# Substitutions in a minibinder against a Chloroflexota FeS cluster biogenesis domain-containing protein

Target sequence: MFTVTEEAKQELKRIYDSRSLDVGMYLRLAIPPVWTGYGDFGIVIDSEQEGDISVLFQDQKVLILEGRITTQISNSVLDFKETPDGNRFTLDVF

Starting binder, 63 residues: GEEEEEPFIFEWRGRWYRARRVRETYIRENGRRVTEYYYEFRPIDSNEDFKNTMYPVPVRKKQ

Modelled complex:
Amino acid sequence: MFTVTEEAKQELKRIYDSRSLDVGMYLRLAIPPVWTGYGDFGIVIDSEQEGDISVLFQDQKVLILEGRITTQISNSVLDFKETPDGNRFTLDVF
Amino acid sequence: GEEEEEPFIFEWRGRWYRARRVRETYIRENGRRVTEYYYEFRPIDSNEDFKNTMYPVPVRKKQ
């Protein structure tokens, strides 16, 4: 099961609110086809597409992602935590 | 490092992008100074002000 922690939902909401996104734009968890560093995923600004799964926090759509991605990461947790270099999102896959 | 200063190129969804790493420091509502890292990127065929951002999400495999 793909799970998003409350800490991650809170940070997603903070980012969303702070960026004043246009109507129809959301934060998306994405797997780019080519990645140049460690961090196999990213959170980007994107429009909603057919087949997307939505993550809600307080009835706000704080994250979207392709349905097929949830299958690829079906045993995972998206979290937001403090690290020595600053605060970071992480995706723990079991 | 200084390697992080150079822009880099990646392909996503059939399009090529130029990206750079950004370091931003701000004060949270509790008064703490926090440093945040993310990427700005735009299509390589555009020099418009349009930018997207990407917050890295490292994957950690658990056993």
């Amino acid at each position: 099961m793909f799970t998003v922690t409350e800490e991650a939902k809170q940070e997603l909401k903070r980012i969303y609110d702070s960026r004043s996104l246009d109507v129809g734009m959301y934060l998306r968890l994405a797997i780019p086809p080519v990645w140049t560093g460690y961090g196999d995923f990213g959170i980007v600004i994107d429009s909603e597409q057919e087949g997307d799964i939505s993550v809600l926090f307080q009835d706000q759509k704080v994250l979207i992602l392709e349905g097929r991605i949830t299958t690829q990461i079906s045993n995972s947790v998206l979290d937001f935590k403090e690290t020595p270099d600053g605060n970071r999102f992480t995706l723990d896959v079991f | 490092g200084e390697e992080e200063e150079e822009p880099f190129i990646f392909e996503w969804r059939g399009r090529w992008y130029r990206a750079r790493r950004v370091r931003e420091t701000y004060i949270r509502e509790n008064g703490r100074r926090v440093t945040e890292y993310y990427y700005e990127f735009r299509p390589i065929d555009s020099n418009e002000d349009f930018k997207n951002t990407m917050y890295p999400v490292p994957v950690r495999k658990k056993q």

The site on this FeS cluster biogenesis domain-containing protein comprised strands around Ile43 and Leu91, a helix bearing Glu11, Arg14 and Arg19, and the Pro33–Trp35 stretch. The starting binder lay against it with strands 5 and 6 and their connecting loop, making backbone hydrogen bonds to the target.

All structures and binding effects described here were computed, not measured. Each variant was built on and compared with the parent, meaning the best design up to that point.

## Variant 1

With Ile9→Val, Tyr26→Trp and Thr53→Asp, predicted affinity decreased sharply. In the parent, binder Tyr26 (strand 3) had hydrogen-bonded to target Arg14, binder Thr53 (strand 5) had rested against target Arg19, and binder Ile9 had no stable contact. An aspartate near arginine might seem attractive, but no reliable complex emerged, and the cause remained unclear.

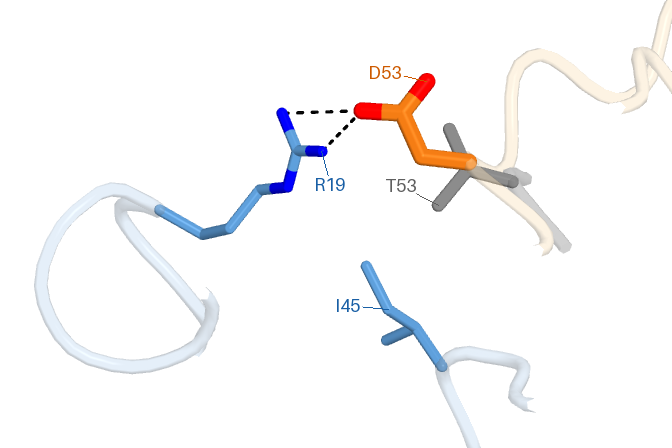
Thr53→Asp near target Arg19 and Ile45, with the old side chain gray, the new one orange and target residues blue. Only one of the repeated predictions is pictured each time, with dashes for its possible hydrogen bonds; the text goes by what most predictions agree on, which may be fewer bonds.

## Variant 2

Arg21→Asn, Tyr26→Asn, Tyr37→Phe and Arg60→Leu left the ranking about level. Binder Leu60 (strand 6) kept its backbone bonds to target Leu91 and Val93, losing both a salt bridge to Asp92 and an unfavorable proximity to Lys81. Binder Asn21 removed a like-charge pairing with target Arg88, which binder Phe37 now touched, while binder Asn26 let go of target Arg14. Gains and losses may have cancelled, and the parent stayed.

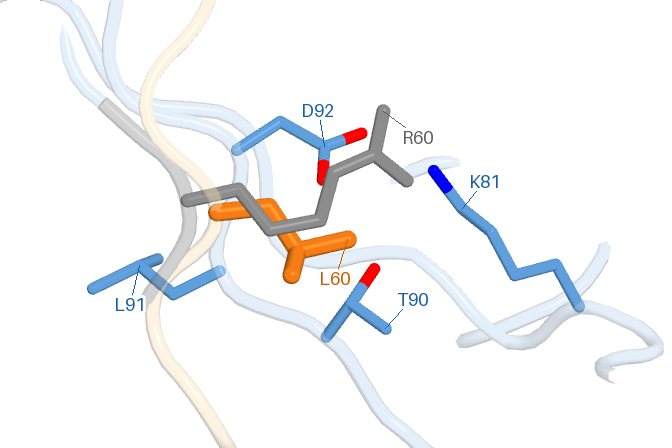
Arg60→Leu with target Lys81, Thr90, Leu91 and Asp92.

## Variant 3

The combination of Phe10→His, Glu11→Ala and Tyr55→Phe ranked far lower. Binder positions 10 and 11 (strand 2) had only grazed the target, whereas binder Tyr55 (strand 5) had packed against target Ile15 and Phe89 and hydrogen-bonded to Arg19. Phenylalanine lacks the hydroxyl for that bond, a plausible cost, though the variant gave no dependable pose to inspect.

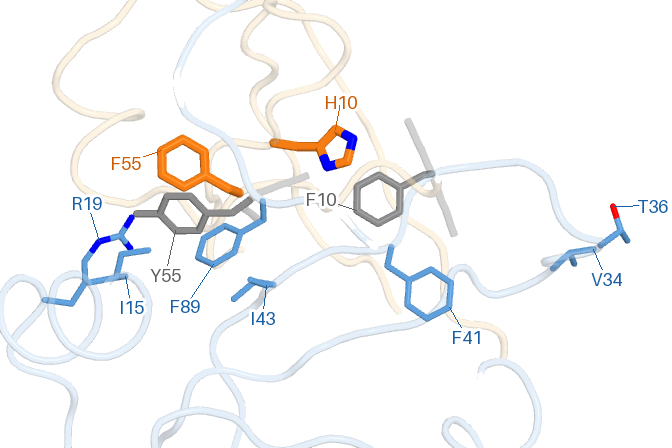
Tyr55→Phe and Phe10→His with target residues including Ile15, Arg19, Val34 and Phe89.

## Variant 4

Lys61→Arg was expected to reduce affinity. Binder Lys61 (strand 6) had merely brushed target Val93, and arginine preserved its charge, yet the complex could no longer be modelled with confidence. The contacts did not explain this.

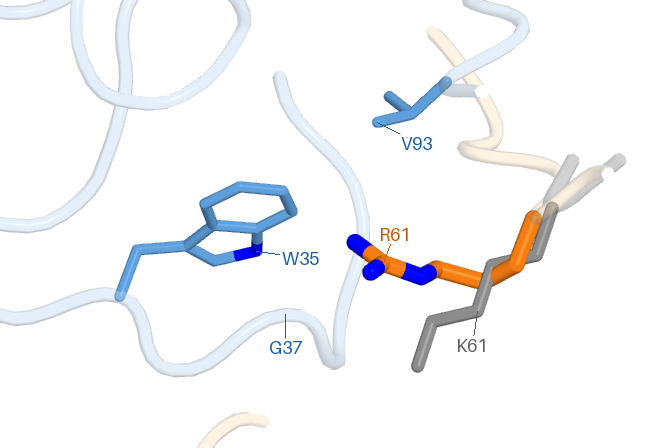
Lys61→Arg with target Trp35, Gly37 and Val93.

## Variant 5

After Tyr37→Gln, predicted affinity was essentially unchanged. On binder strand 4, ring packing against target Asp85 gave way to a hydrogen bond with that residue's backbone, and binder Tyr38 picked up target Arg19. The trade appeared even and was not kept.

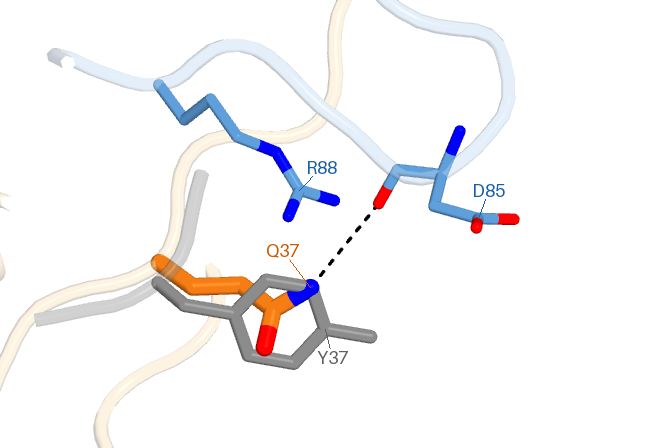
Tyr37→Gln with target Asp85 and Arg88.

## Variant 6

Glu11→Trp, Arg32→Gly and Met54→Tyr together ranked lower. Binder Met54 (strand 5) had fitted against target Trp35, Gly42 and Val44, binder Arg32 (strand 4) had paired with target Glu82, and binder Glu11 had been peripheral. A rigid ring might fit worse than methionine, and glycine cannot form a salt bridge, but without a trustworthy pose both explanations were conjecture.

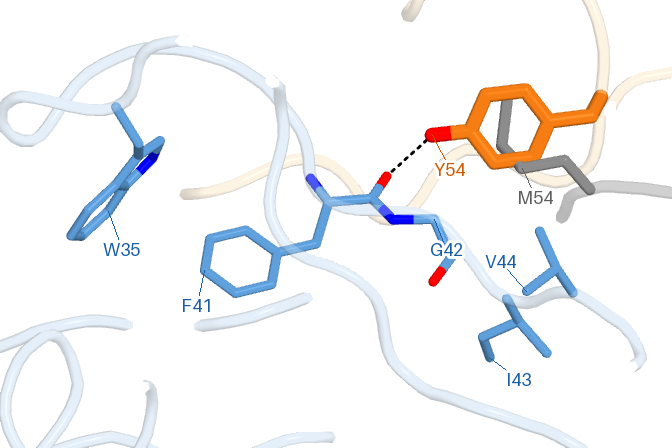
Met54→Tyr with target Trp35, Gly42 and Val44.

## Variant 7

Predicted affinity increased with Ile44→Tyr, and this variant became the parent. Neither side chain at this binder loop position made steady contact with the target. Elsewhere, binder Glu24 gained a salt bridge to target Arg14, binder Tyr26 bonded to target Glu11, and binder Glu36 reached target Phe80. Binder Arg28 moved away from both target Glu11 and Arg14. The benefit was probably indirect, perhaps a small shift in how the binder sat.

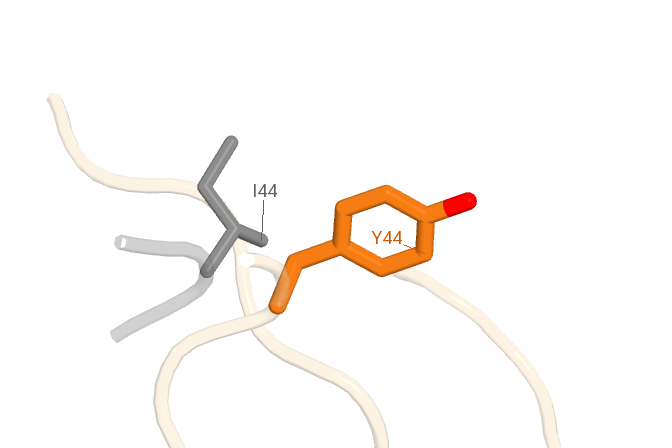
Ile44→Tyr, with no target residue close enough to draw.

## Variant 8

Phe8→Trp, Glu11→Arg and Val34→Ala were expected to reduce affinity. In the parent, binder Phe8 (strand 2) had packed against target Trp35, binder Glu11 had shared a backbone bond with target Val34, and binder Val34 (strand 4) had leaned on target Asn87. The replacements made only glancing contacts, and binder Tyr26 lost its bond to target Arg14. This general loosening likely accounted for the decline.

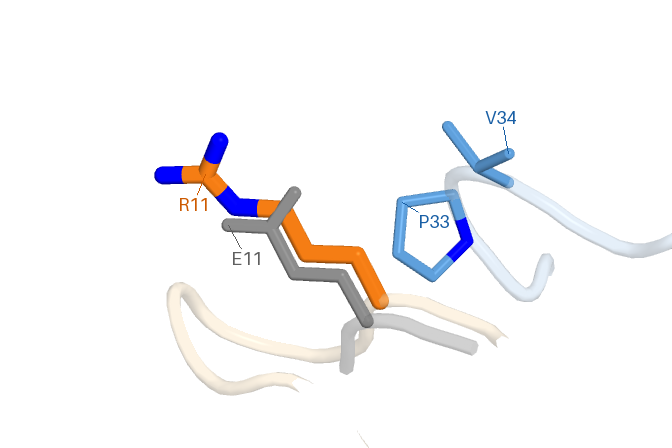
Glu11→Arg with target Pro33 and Val34.

## Variant 9

The variant carrying Glu36→Ile, Phe41→Tyr, Lys51→Pro and Thr53→Leu ranked higher and replaced the parent. Binder Glu36 (strand 4) had formed a salt bridge with target Arg14, but also sat near the like-charged Glu11. Isoleucine shed both interactions and packed against target Glu11, Phe80 and Phe89.

Binder Leu53 added target Ile45 to its Arg19 contact, binder Tyr41 reached target Val34, and binder Pro51 stayed off the interface. Better coverage of nonpolar surface was a reasonable explanation, although no single substitution could be credited.

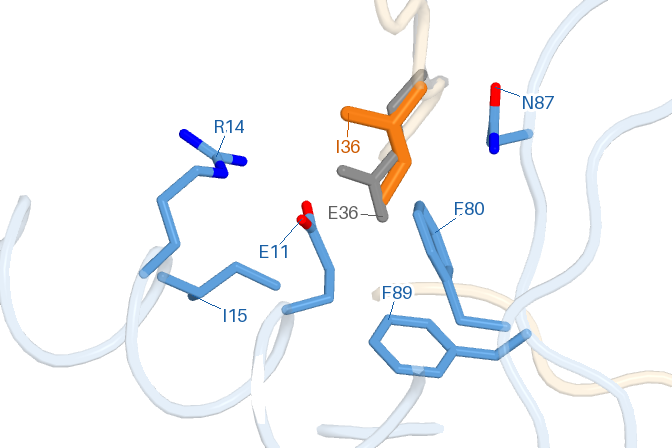
Glu36→Ile with target Glu11, Arg14, Phe80 and Phe89.

## Variant 10

Val57→Phe caused a large decrease in predicted affinity. From the loop between strands 5 and 6, binder Val57 had nestled among target Leu29, Phe41, Ile43, Phe89 and Leu91. Phenylalanine kept those neighbors, reached target Leu78 and added a backbone bond to Asp40. However, binder Phe10 and Tyr41 lost target Val34, and binder Trp12 lost its bond to target Pro33. The ring was probably too large for the pocket to accept without disturbing the surrounding fit.

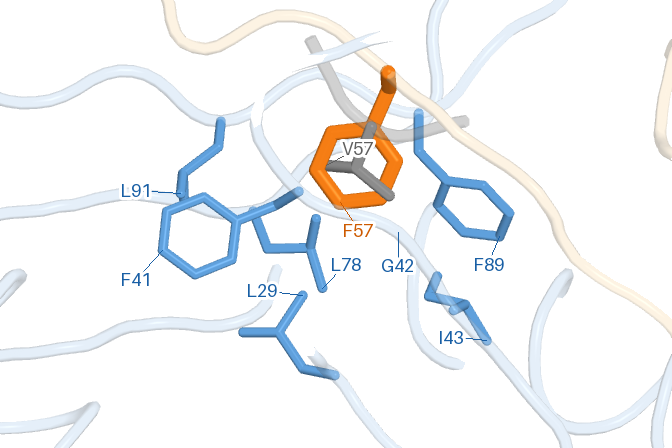
Val57→Phe amid target Leu29, Phe41, Ile43, Leu78, Phe89 and Leu91.

## Variant 11

Ile36→Tyr, Tyr41→Phe and Leu53→Ile produced a lower-ranking variant. Binder Tyr36 hydrogen-bonded to target Glu11 and Arg14 but gave up Phe89. Binder Phe41 moved from target Val34 to Val44, while binder Ile53 kept leucine's partners. Binder Trp12 also came away from target Pro33. The new polar bonds apparently did not offset the rearranged packing.

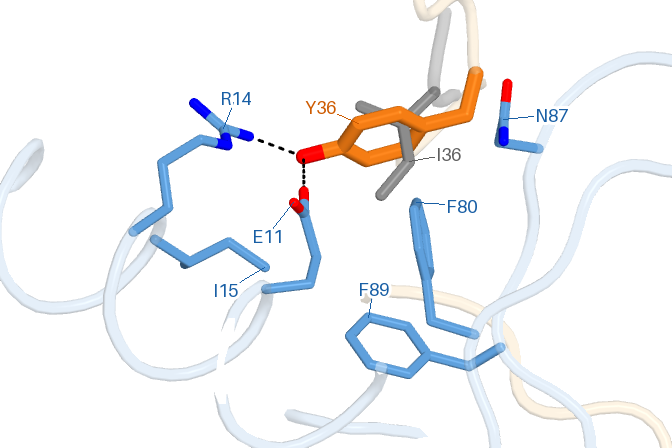
Ile36→Tyr with target Glu11, Arg14, Phe80 and Phe89.

## Variant 12

With Glu2→Ile, Ile36→Gln and Leu53→Ile, the ranking hardly moved, so the parent was retained. Binder Gln36 lost target Phe89 but kept Phe80 and hydrogen-bonded to Glu11, suggesting that a neutral polar side chain could also serve here. Binder Ile53 again covered target Arg19 and Ile45, and binder Ile2 (strand 1) lost only a faint touch on target Arg19.

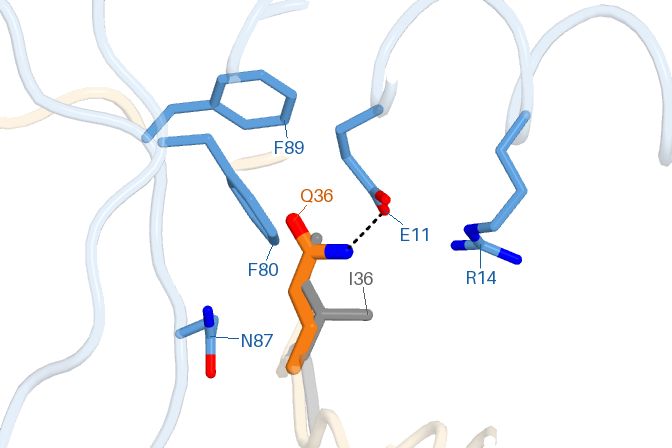
Ile36→Gln with target Glu11, Phe80 and Phe89.

## Variant 13

Trp12→Phe, Tyr26→Val, Tyr39→Trp and Leu53→Tyr were expected to reduce affinity greatly. The original binder residues had all touched the target: Trp12 at Pro33 and Val34, Tyr26 at Glu11 and Arg14, Tyr39 at Trp35, and Leu53 at Arg19 and Ile45. No convincing complex was obtained, so the damaging change could not be identified.

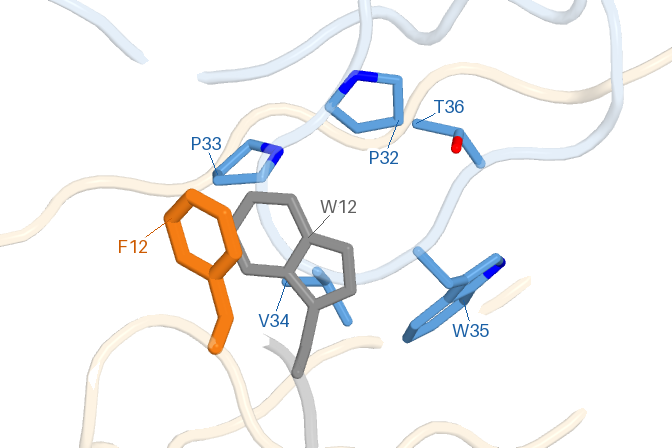
Trp12→Phe near target Pro33, Val34 and Trp35, with the variant laid onto the parent's pose.

## Variant 14

Predicted affinity decreased steeply with Tyr39→His, Tyr55→Met, Val59→Ala and Lys62→Arg. Binder Met55 preserved the packing on target Ile15 and Phe89 but, lacking a hydroxyl, lost the bond to Arg19. Binder Ala59 (strand 6) offered less side chain to target Phe41 and Leu91. Binder His39 still met target Trp35, and binder Arg62 gained a salt bridge to target Asp92. The changes at 55 and 59 were plausible causes, as was binder strand 2 slipping off target Val34.

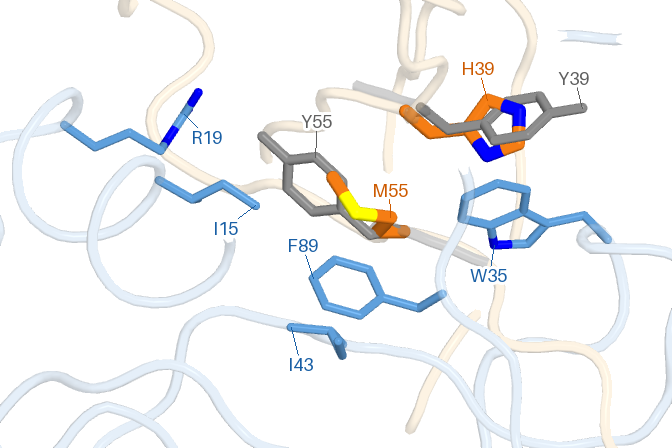
Tyr55→Met and Tyr39→His with target Ile15, Arg19, Trp35 and Phe89.

## Variant 15

Tyr39→Pro, Leu53→Glu and Pro58→Leu ranked much lower. Proline at binder position 39 removed a ring from target Trp35 and could have disrupted strand 4. Glutamate put charge where binder Leu53 had covered target Arg19 and Ile45. Binder Pro58, whose backbone had bonded to target Leu91, may have been stiffening its loop. With no reliable pose, these remained inferences.

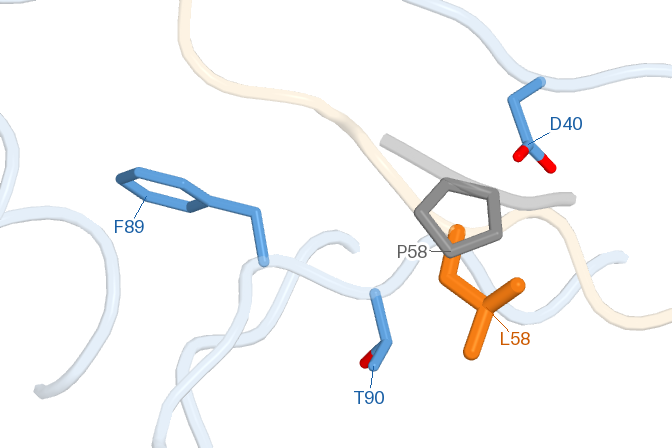
Pro58→Leu with target Asp40, Phe89 and Thr90.

## Variant 16

Trp12→Glu, Arg18→Glu and Lys62→Leu were expected to enhance affinity, and all were carried forward. Binder Glu12 (strand 2) only skimmed target Pro33 and Val34, where tryptophan had been firmly engaged. Binder position 18 remained out of contact, and binder Leu62 (strand 6) kept lysine's contacts with target Asp92, Val93 and Phe94. Leucine may have suited the Phe94 ring better, but the contacts offered no clear explanation for the gain.

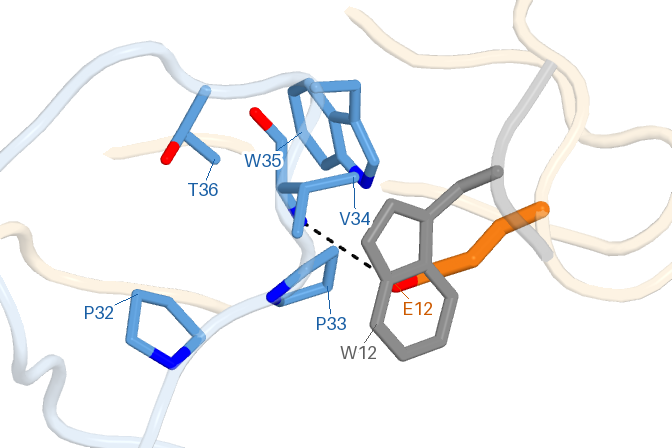
Trp12→Glu with target Pro33, Val34 and Trp35.

## Variant 17

Arg42→Lys made no appreciable difference to predicted affinity and was not adopted. This binder position on strand 4 stayed positively charged and had no lasting target contact with either side chain.

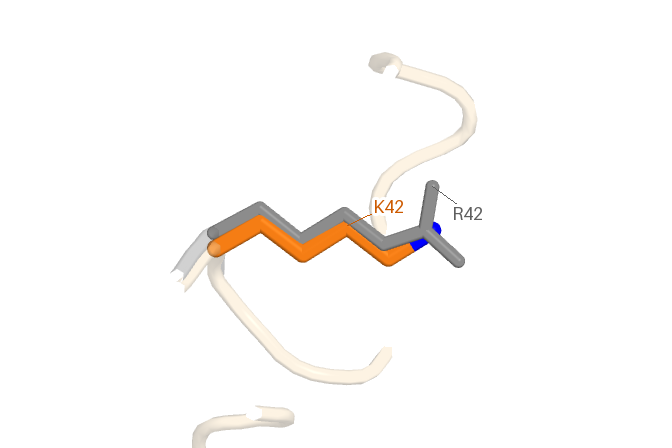
Arg42→Lys, with no target residue near enough to show.

## Variant 18

For Tyr26→Trp, Tyr38→Met, Tyr39→Phe and Leu62→Arg, predicted affinity decreased substantially. Binder Trp26 lost the hydrogen bonds to target Glu11 and Arg14, and binder Met38 (strand 4) lost the one to target Arg19, though both still packed there. Binder Phe39 stayed on target Trp35. Binder Arg62 bridged to target Asp92 but also approached the like-charged Lys81. The lost bonds may have contributed, although variant 2 had tolerated removing Tyr26.

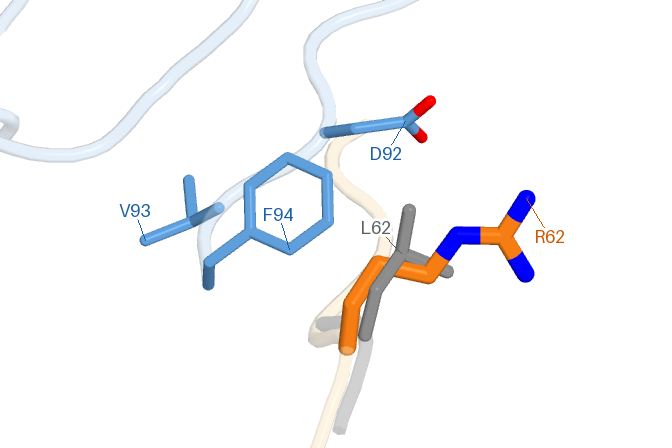
Leu62→Arg with target Asp92, Val93 and Phe94.

## The final design

Variant 16 was the best overall, combining its own substitutions with those of variants 7 and 9. It ranked far higher than the starting binder, and its interface was predicted with confidence.

Final sequence: GEEEEEPFIFEERGRWYEARRVRETYIRENGRRVTIYYYEYRPYDSNEDFPNLMYPVPVRKLQ

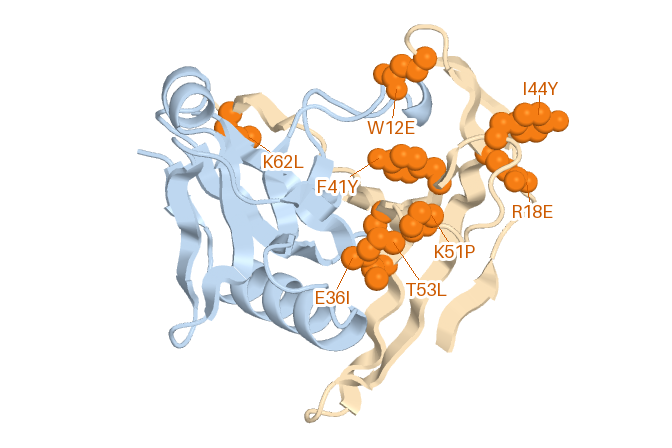
The final complex, with the target pale blue, the binder pale orange and side chains that differ from the start as orange spheres.

## What the predictions favored

The core was binder segment 55–62, held by backbone bonds to target Phe41, Ile43, Leu91 and Val93. The predictions favored compact valine at binder 57, the clearest side-chain lesson because its enlargement was tested alone. They also favored keeping binder Tyr55, which combined packing on target Ile15 and Phe89 with a bond to Arg19, along with binder Met54, Pro58 and Val59, though these were changed only in combinations.

Around that core, the favored binder had aliphatic residues at 53 against target Arg19 and Ile45, at 62 against target Phe94, and at 36 against target Phe80 and Phe89, where glutamine was also tolerated. Binder Tyr26 and Tyr38 bonded to the target helix, binder aromatics at 8, 10, 39 and 41 gathered around target Trp35, and binder Tyr44 apparently helped indirectly.

The predictions argued against phenylalanine at binder 57 and arginine at 61. Less conclusively, they disfavored acidic or aromatic residues at 53, arginine at 62 and loss of the hydroxyl at 55. Extra contacts or salt bridges were no guarantee of higher predicted affinity, and preserving the surrounding fit seemed to matter more.